An aspartate on an exposed strand stands out in this site, an acidic landmark with hydrophobic helices close by. It belongs to our target, a bacterial polymerase beta nucleotidyltransferase domain-containing protein.

Here is the target: MVIADPHLDEIVRLLKGYEPERIILFGSRARGDADEYSDYDLIVIKRTERPFLERLRDMVPYLVAFGRTADILVYTPEEFEQMGEVGLGWMVRQEGVVLYERPQDGSAQVV

And here is our starting nanobody: DVQLQASGGGSVQAGGSLRLSCVASQNLPSMALLGWYRQVPGSQRERVALILLDETYYAGSVEGRFTISRDNAKNSIYLQMNNLKPEDSAVYYCRASLFLGYWGQGTQVTVSS

Co-folded model of the target and the binder:
């Protein structure tokens, strides 16, 4: 589902330079109960060998370039599949909105 | 949930200094992204400074004058503000982020010319 928000278009455009597999919005902006000052909460799925902390460091330039407050967390596809059924993983699976998916996930032709 | 308590604001003449403090209600993990933001009425919150582990980042307008730091033993984040200017007047907010972002209450800084 595409949410009409020009700030989401901007952060997705910035993050495409990181070459992610998927970008997922969660939190109040995904639920539709955000206000003007609410953070943009994002999960980035990326195939990478970098440790989690180094991925957070990799996101700092994108956070700095983005004009609004955001949280960006980076997980591998395997880590995302193995996210638990509680806490953050459950929250993202219940309310997450996929903003971008790398085109070679060819399943798009089915749906 | 983490609660953040910001303090240390006040009035100061231009050229003066202030030190802001922000205390967390529980341990802040070493990998938490910590920061200070500021806001004047009617505007978006402006990023002032960030710290992740030992790496710091500053807005251009404050670089060389402000220093962000953390004290893990006290679960605290600080902003040392030197050579203050009237345009630094704002409500200052601390923020901590790991999985979700948590904001502190604001503390007012007023710099008179």
């Amino acid at each position: 589902m595409v949410i009409a928000d020009p700030h989401l278009d901007e952060i997705v455009r910035l993050l495409k330079g990181y070459e992610p597999e998927r970008i997922i919005l969660f939190g109040s902006r995904a639920r539709g109960d955000a206000d003007e000052y609410s953070d943009y909460d994002l999960i980035v799925i990326k195939r990478t060998e970098r440790p989690f902390l180094e991925r957070l460091r990799d996101m700092v330039p994108y956070l700095v370039a983005f004009g609004r407050t955001a949280d960006i967390l980076v997980y591998t596809p395997e880590e995302f599949e193995q996210m638990g059924e509680v806490g953050l993983g459950w929250m993202v699976r219940q309310e997450g909105v996929v903003l971008y998916e790398r085109p070679q996930d060819g399943s798009a032709q089915v749906v | 949930d983490v609660q953040l308590q910001a303090s240390g604001g006040g009035s100061v003449q231009a050229g003066g200094s202030l030190r802001l403090s922000c205390v967390a209600s529980q341990n802040l993990p070493s990998m938490a992204l910590l920061g200070w933001y500021r806001q004047v009425p009617g505007s978006q919150r402006e990023r002032v400074a960030l710290i992740l582990l030992d790496e710091t980042y500053y807005a251009g307008s404050v670089e060389g004058r402000f220093t962000i730091s953390r004290d893990n033993a006290k679960n605290s984040i600080y902003l040392q503000m030197n050579n203050l200017k009237p345009e630094d007047s704002a409500v200052y907010y601390c923020r901590a982020s790991l999985f979700l972002g948590y904001w502190g209450q604001g503390t007012q800084v007023t710099v008179s010319s």

That aspartate is the target's Asp71, with numbering running sequentially along each chain rather than by an antibody scheme. All structures here are modelled, and all binding effects are predicted from them, not measured. We compare each mutant with the baseline, the best design so far. Mutations are always in the nanobody.

## Position 95

With R95K, in CDR3, predicted affinity rises. Lysine keeps arginine's salt bridges to the target's Asp39 and Asp71 and adds a hydrogen bond to the Ala70 backbone, while the binder's Trp103 settles against Asp39. The compact charged tip may fit this acidic spot better. This becomes the baseline.

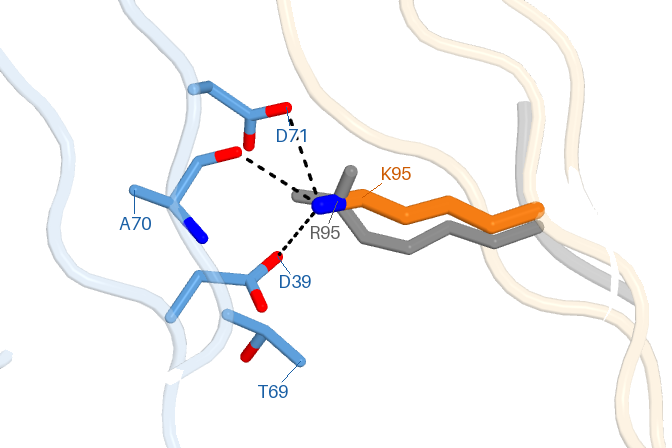
R95K near target Asp39, Ala70 and Asp71, with the old side chain gray, the new one orange and target residues blue. Here and below, any dashes link polar atoms that lie close in one sampled model; some don't hold up in repeat predictions, and the text doesn't count them.

## Positions 99 and 101

F99L/G101S, both in CDR3, is expected to reduce affinity sharply. Leucine, like phenylalanine, only grazes the target's Leu73 and Tyr75, and serine still hydrogen-bonds to Asp71, as glycine's backbone did. The binder's Leu100 leaves target Phe26, perhaps because the loop shifts.

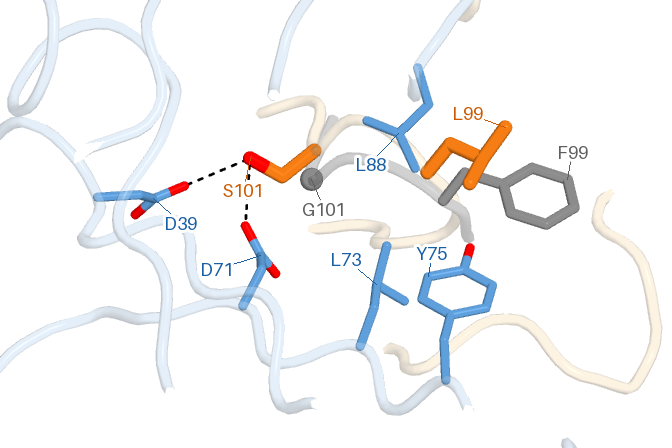
F99L/G101S near target Asp71, Leu73, Tyr75 and Leu88.

## Positions 31 and 95

M31W/K95Y is expected to be a far weaker binder. It yields no reliable complex. Methionine in CDR1 lay against the target's Leu53, where tryptophan needs more room, and tyrosine cannot supply lysine's salt bridges. Either could be responsible.

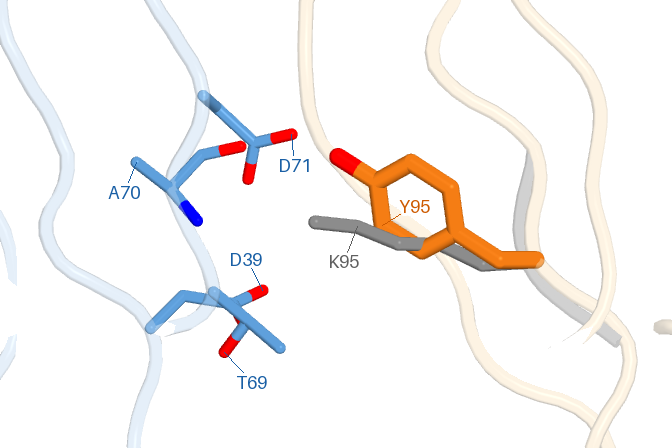
K95Y laid onto the earlier pose, near target Asp39 and Asp71.

## Position 52

For L52Y, in CDR2, the predicted effect is strongly negative. Leucine nestled against the target's helical Leu53, Leu56 and Arg57. With tyrosine no convincing pose emerges, suggesting that the ring is too bulky here.

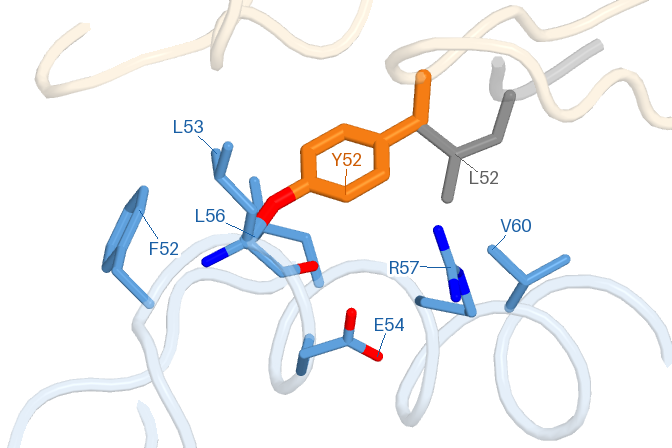
L52Y near target Leu53, Leu56 and Arg57.

## Positions 53, 95 and 99

L53N/K95R/F99Y is predicted to bind more weakly. In CDR2, polar asparagine gives up a hydrophobic contact with the target's Leu53, a plausible cost. Tyrosine reaches target Phe52. Arginine retains lysine's bonds, even to Ala70, so that bond is not unique to lysine, but the binder's Trp103 no longer rests against Asp39.

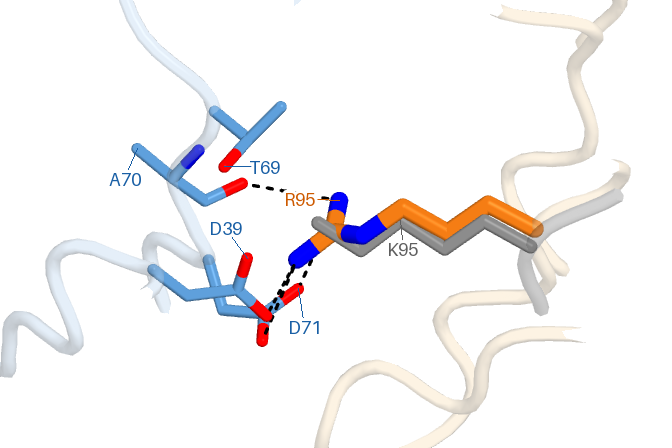
K95R near target Asp39, Ala70 and Asp71.

## Positions 95 and 101

Predicted affinity falls steeply with K95Y/G101R. No dependable pose remains. Both original residues engaged the target's Asp71, and the new arginine evidently cannot stand in for the lost lysine, perhaps for lack of space.

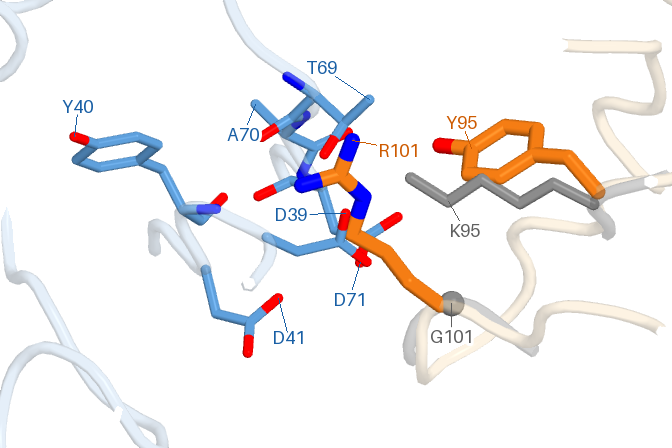
K95Y/G101R laid onto the earlier pose, near target Asp39, Asp41 and Asp71.

## Positions 52, 55 and 99

L52I/E55I/F99T is expected to be a weaker binder. Ile52 loses the target's Leu53, and Thr99 makes only glancing contacts. In CDR2, Ile55 still touches target Arg57 but cannot form glutamate's salt bridge. The binder's Asp54 picks up that pairing, apparently without offsetting the losses.

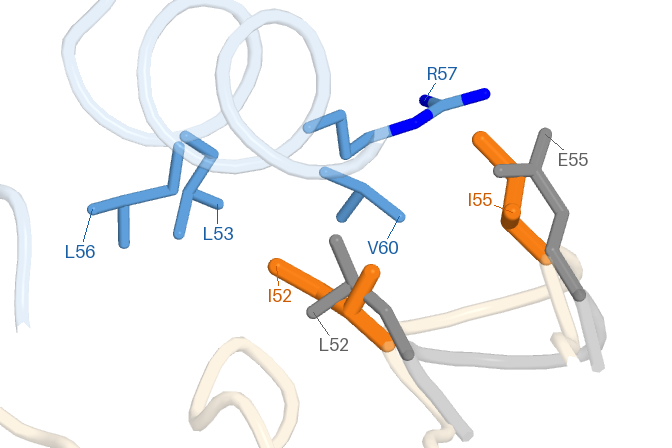
L52I/E55I near target Leu53, Leu56 and Arg57.

## Positions 31 and 55

M31F/E55D is expected to enhance affinity. Phenylalanine brushes the target's Phe52, Leu53 and Leu56, a hydrophobic patch suited to a ring, while the shorter aspartate keeps the salt bridge to Arg57. The contacts do not clearly explain the gain. Both mutations join the baseline.

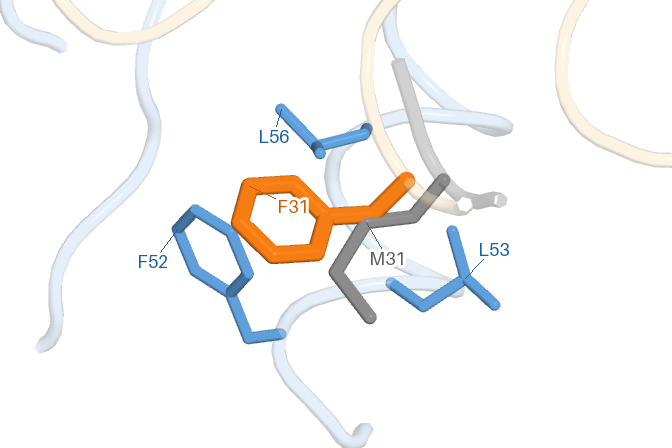
M31F near target Phe52, Leu53 and Leu56.

## Positions 55 and 95

The predicted effect of D55W/K95G is strongly negative. The model cannot place this nanobody with confidence. Asp55 paired with the target's Arg57, and Lys95 with Asp39 and Asp71, so the mutant probably suffers from losing charged anchors on both sides of the site.

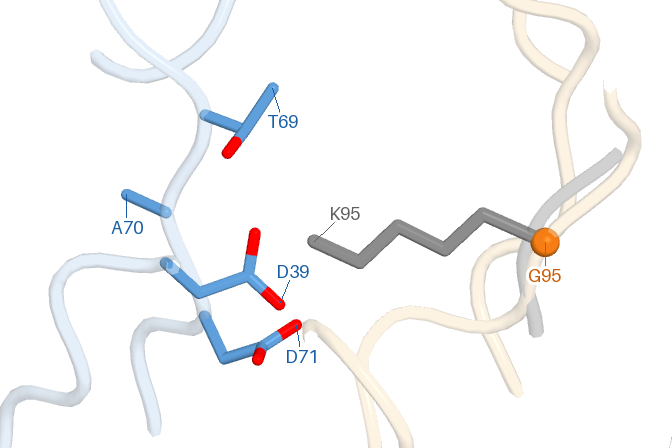
K95G laid onto the earlier pose, near target Asp39 and Asp71.

## Positions 57, 99 and 100

Y57H/F99Y/L100R is predicted to bind more tightly. In CDR2, histidine touches the target's Val64 instead of Val60. Tyr99 trades target Leu73 for Leu88 and Met91. In CDR3, Arg100 gives up leucine's contacts with target Phe26 and Met91 and hovers near Asp41 and Asp71, where positive charge may help. We cannot divide the credit, and carry all three forward.

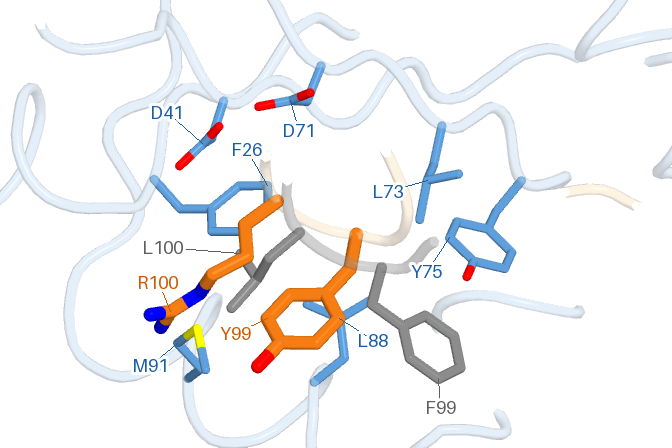
F99Y/L100R near target Phe26, Asp41, Asp71, Leu88 and Met91.

## Position 52

With L52V, predicted affinity drops sharply. The shorter valine keeps the target's Arg57 but loses Leu56, possibly leaving a gap in this setting. A new contact between the binder's Phe31 and target Leu53 does not make up for it.

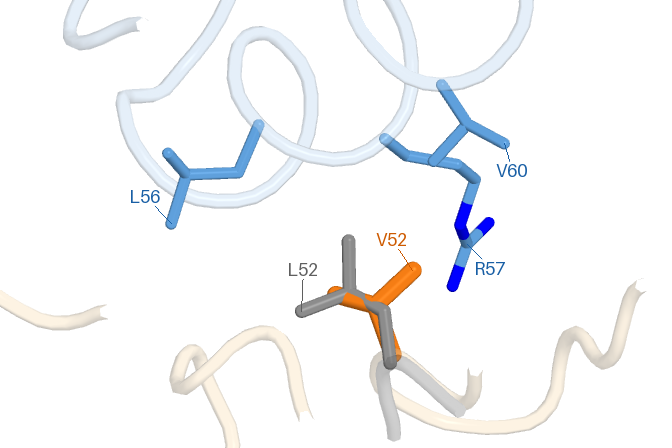
L52V near target Leu56, Arg57 and Val60.

## Positions 54 and 101

D54E/G101R is expected to reduce affinity greatly. There is no trustworthy pose to inspect. Asp54, in CDR2, paired with the target's Arg57, and glutamate keeps that charge. Crowding where Gly101 met target Asp71 seems the likelier problem, though neither mutation is isolated.

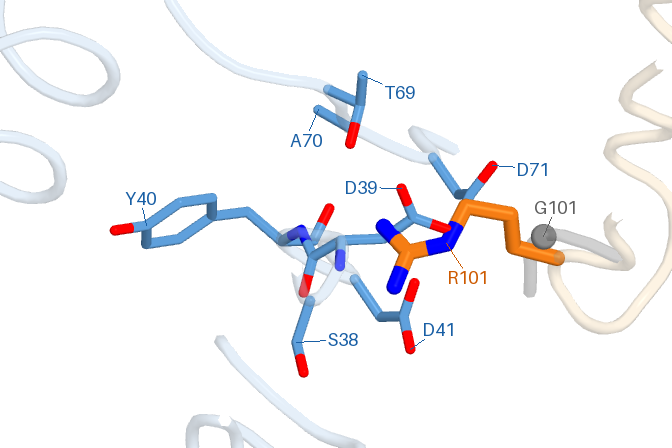
G101R laid onto the earlier pose, near target Asp39, Asp41 and Asp71.

## Positions 33 and 52

L33I/L52V is expected to be a stronger binder. Valine now meets the target's Leu56, Arg57 and Val60, although the binder's Phe31 loses Leu56 and its Arg47 loses a backbone bond to Val64. Ile33, in CDR1, only skims target Leu63, as leucine did. Yet it is the sole difference from L52V alone, so it may work indirectly, by seating valine better. The pair enters the baseline.

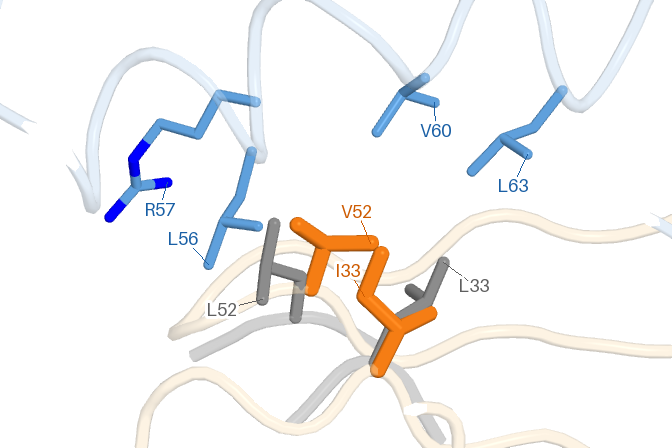
L33I/L52V near target Leu56, Arg57, Val60 and Leu63.

## Position 100

For R100S, the predicted effect is negative. Serine, like arginine, lies at the fringe of the target's Asp41 and Asp71, but brings no charge. The binder's Tyr99 also loses Leu88 and Met91, so arginine may both complement the acids and steady the loop.

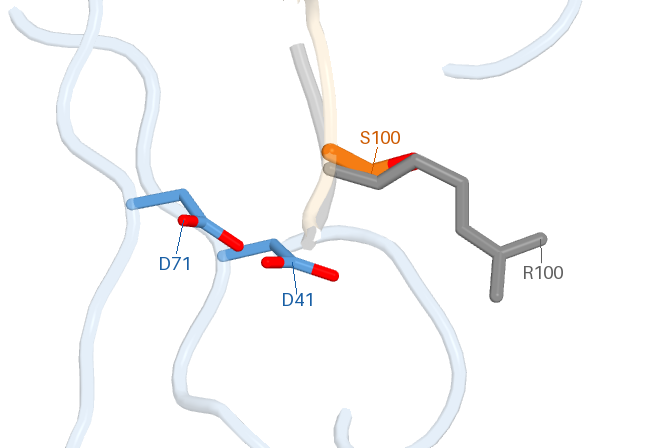
R100S near target Asp41 and Asp71.

## Positions 30 and 57

S30G/H57L is predicted to bind more weakly. Neither original residue holds a lasting contact in this baseline, and leucine merely grazes the target's Val60 and Val64. Elsewhere, the binder's Phe31, Gln44 and Val52 lose target Phe52, Glu36 and Leu56, respectively. Glycine might loosen CDR1, but the cause is unclear.

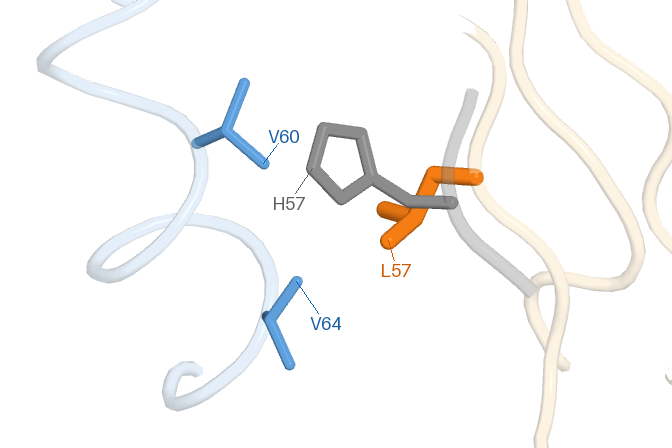
H57L near target Val60 and Val64.

## Position 53

Predicted affinity falls a long way with L53F. Phenylalanine touches the target's Leu53 and Arg57, just as leucine did. The binder's Phe31 gains contacts, but its Val52 loses Leu56 and Arg57, and its Tyr99 loses Leu88. The larger ring probably displaces its neighbors.

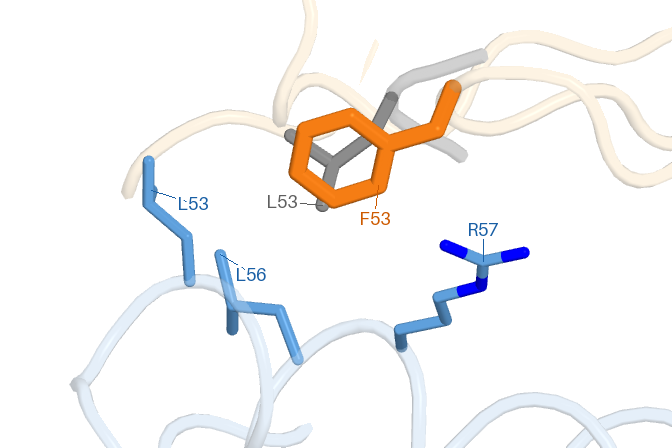
L53F near target Leu53, Leu56 and Arg57.

## Positions 55 and 100

D55P/R100L is expected to be a much weaker binder. Proline abandons the salt bridge to the target's Arg57 and may distort CDR2. Leucine moves from the target's acids to Phe26, while the binder's Tyr99 loses Met91. Removing either charge could contribute.

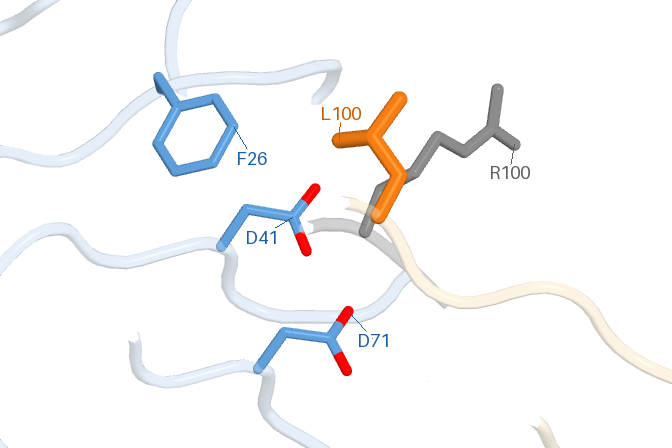
R100L near target Phe26, Asp41 and Asp71.

## What the target wants

The best design overall carries M31F/L33I/L52V/E55D/Y57H/R95K/F99Y/L100R and is predicted to bind far more tightly than the start, with a confidently modelled interface.

Its sequence is: DVQLQASGGGSVQAGGSLRLSCVASQNLPSFAILGWYRQVPGSQRERVALIVLDDTHYAGSVEGRFTISRDNAKNSIYLQMNNLKPEDSAVYYCKASLYRGYWGQGTQVTVSS

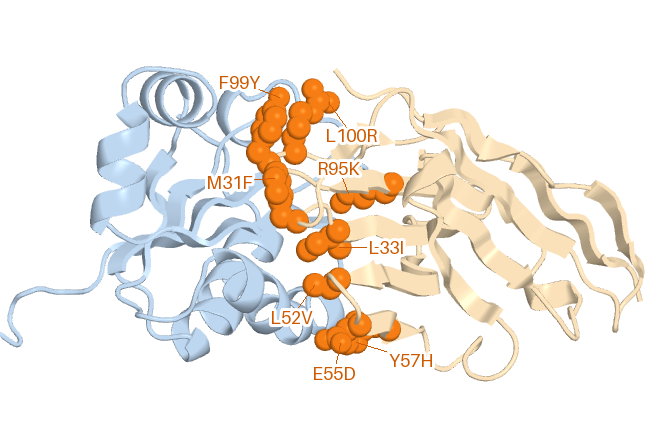
The final complex, with the target pale blue, the binder pale orange and side chains that differ from the start as orange spheres.

The predictions favor positive charge facing the target's acidic patch: the binder's Lys95 between Asp39 and Asp71, with Arg100 nearby. Binder Ser97, Gly101 and Trp103 complete the hydrogen bonding to those aspartates. On the helical side, the favored designs keep an acid at binder position 55 facing target Arg57.

They also favor closely fitted hydrophobic contacts. Binder Phe31 meets target Phe52, and Tyr99 meets Phe26, Leu88 and Met91, though both arrive alongside other mutations. Binder positions 52 and 53 suit aliphatic side chains, with Val52 favored only together with Ile33. In the framework, Tyr37, Gln44 and Arg47 rest against the target's Thr69, Arg68 and Val64.

The predictions argue against aromatic rings at binder positions 52 and 53 and against serine at 100. Removing the charge at 55 or 95, or replacing Gly101, also looks unfavorable, although that evidence comes only from combined mutations.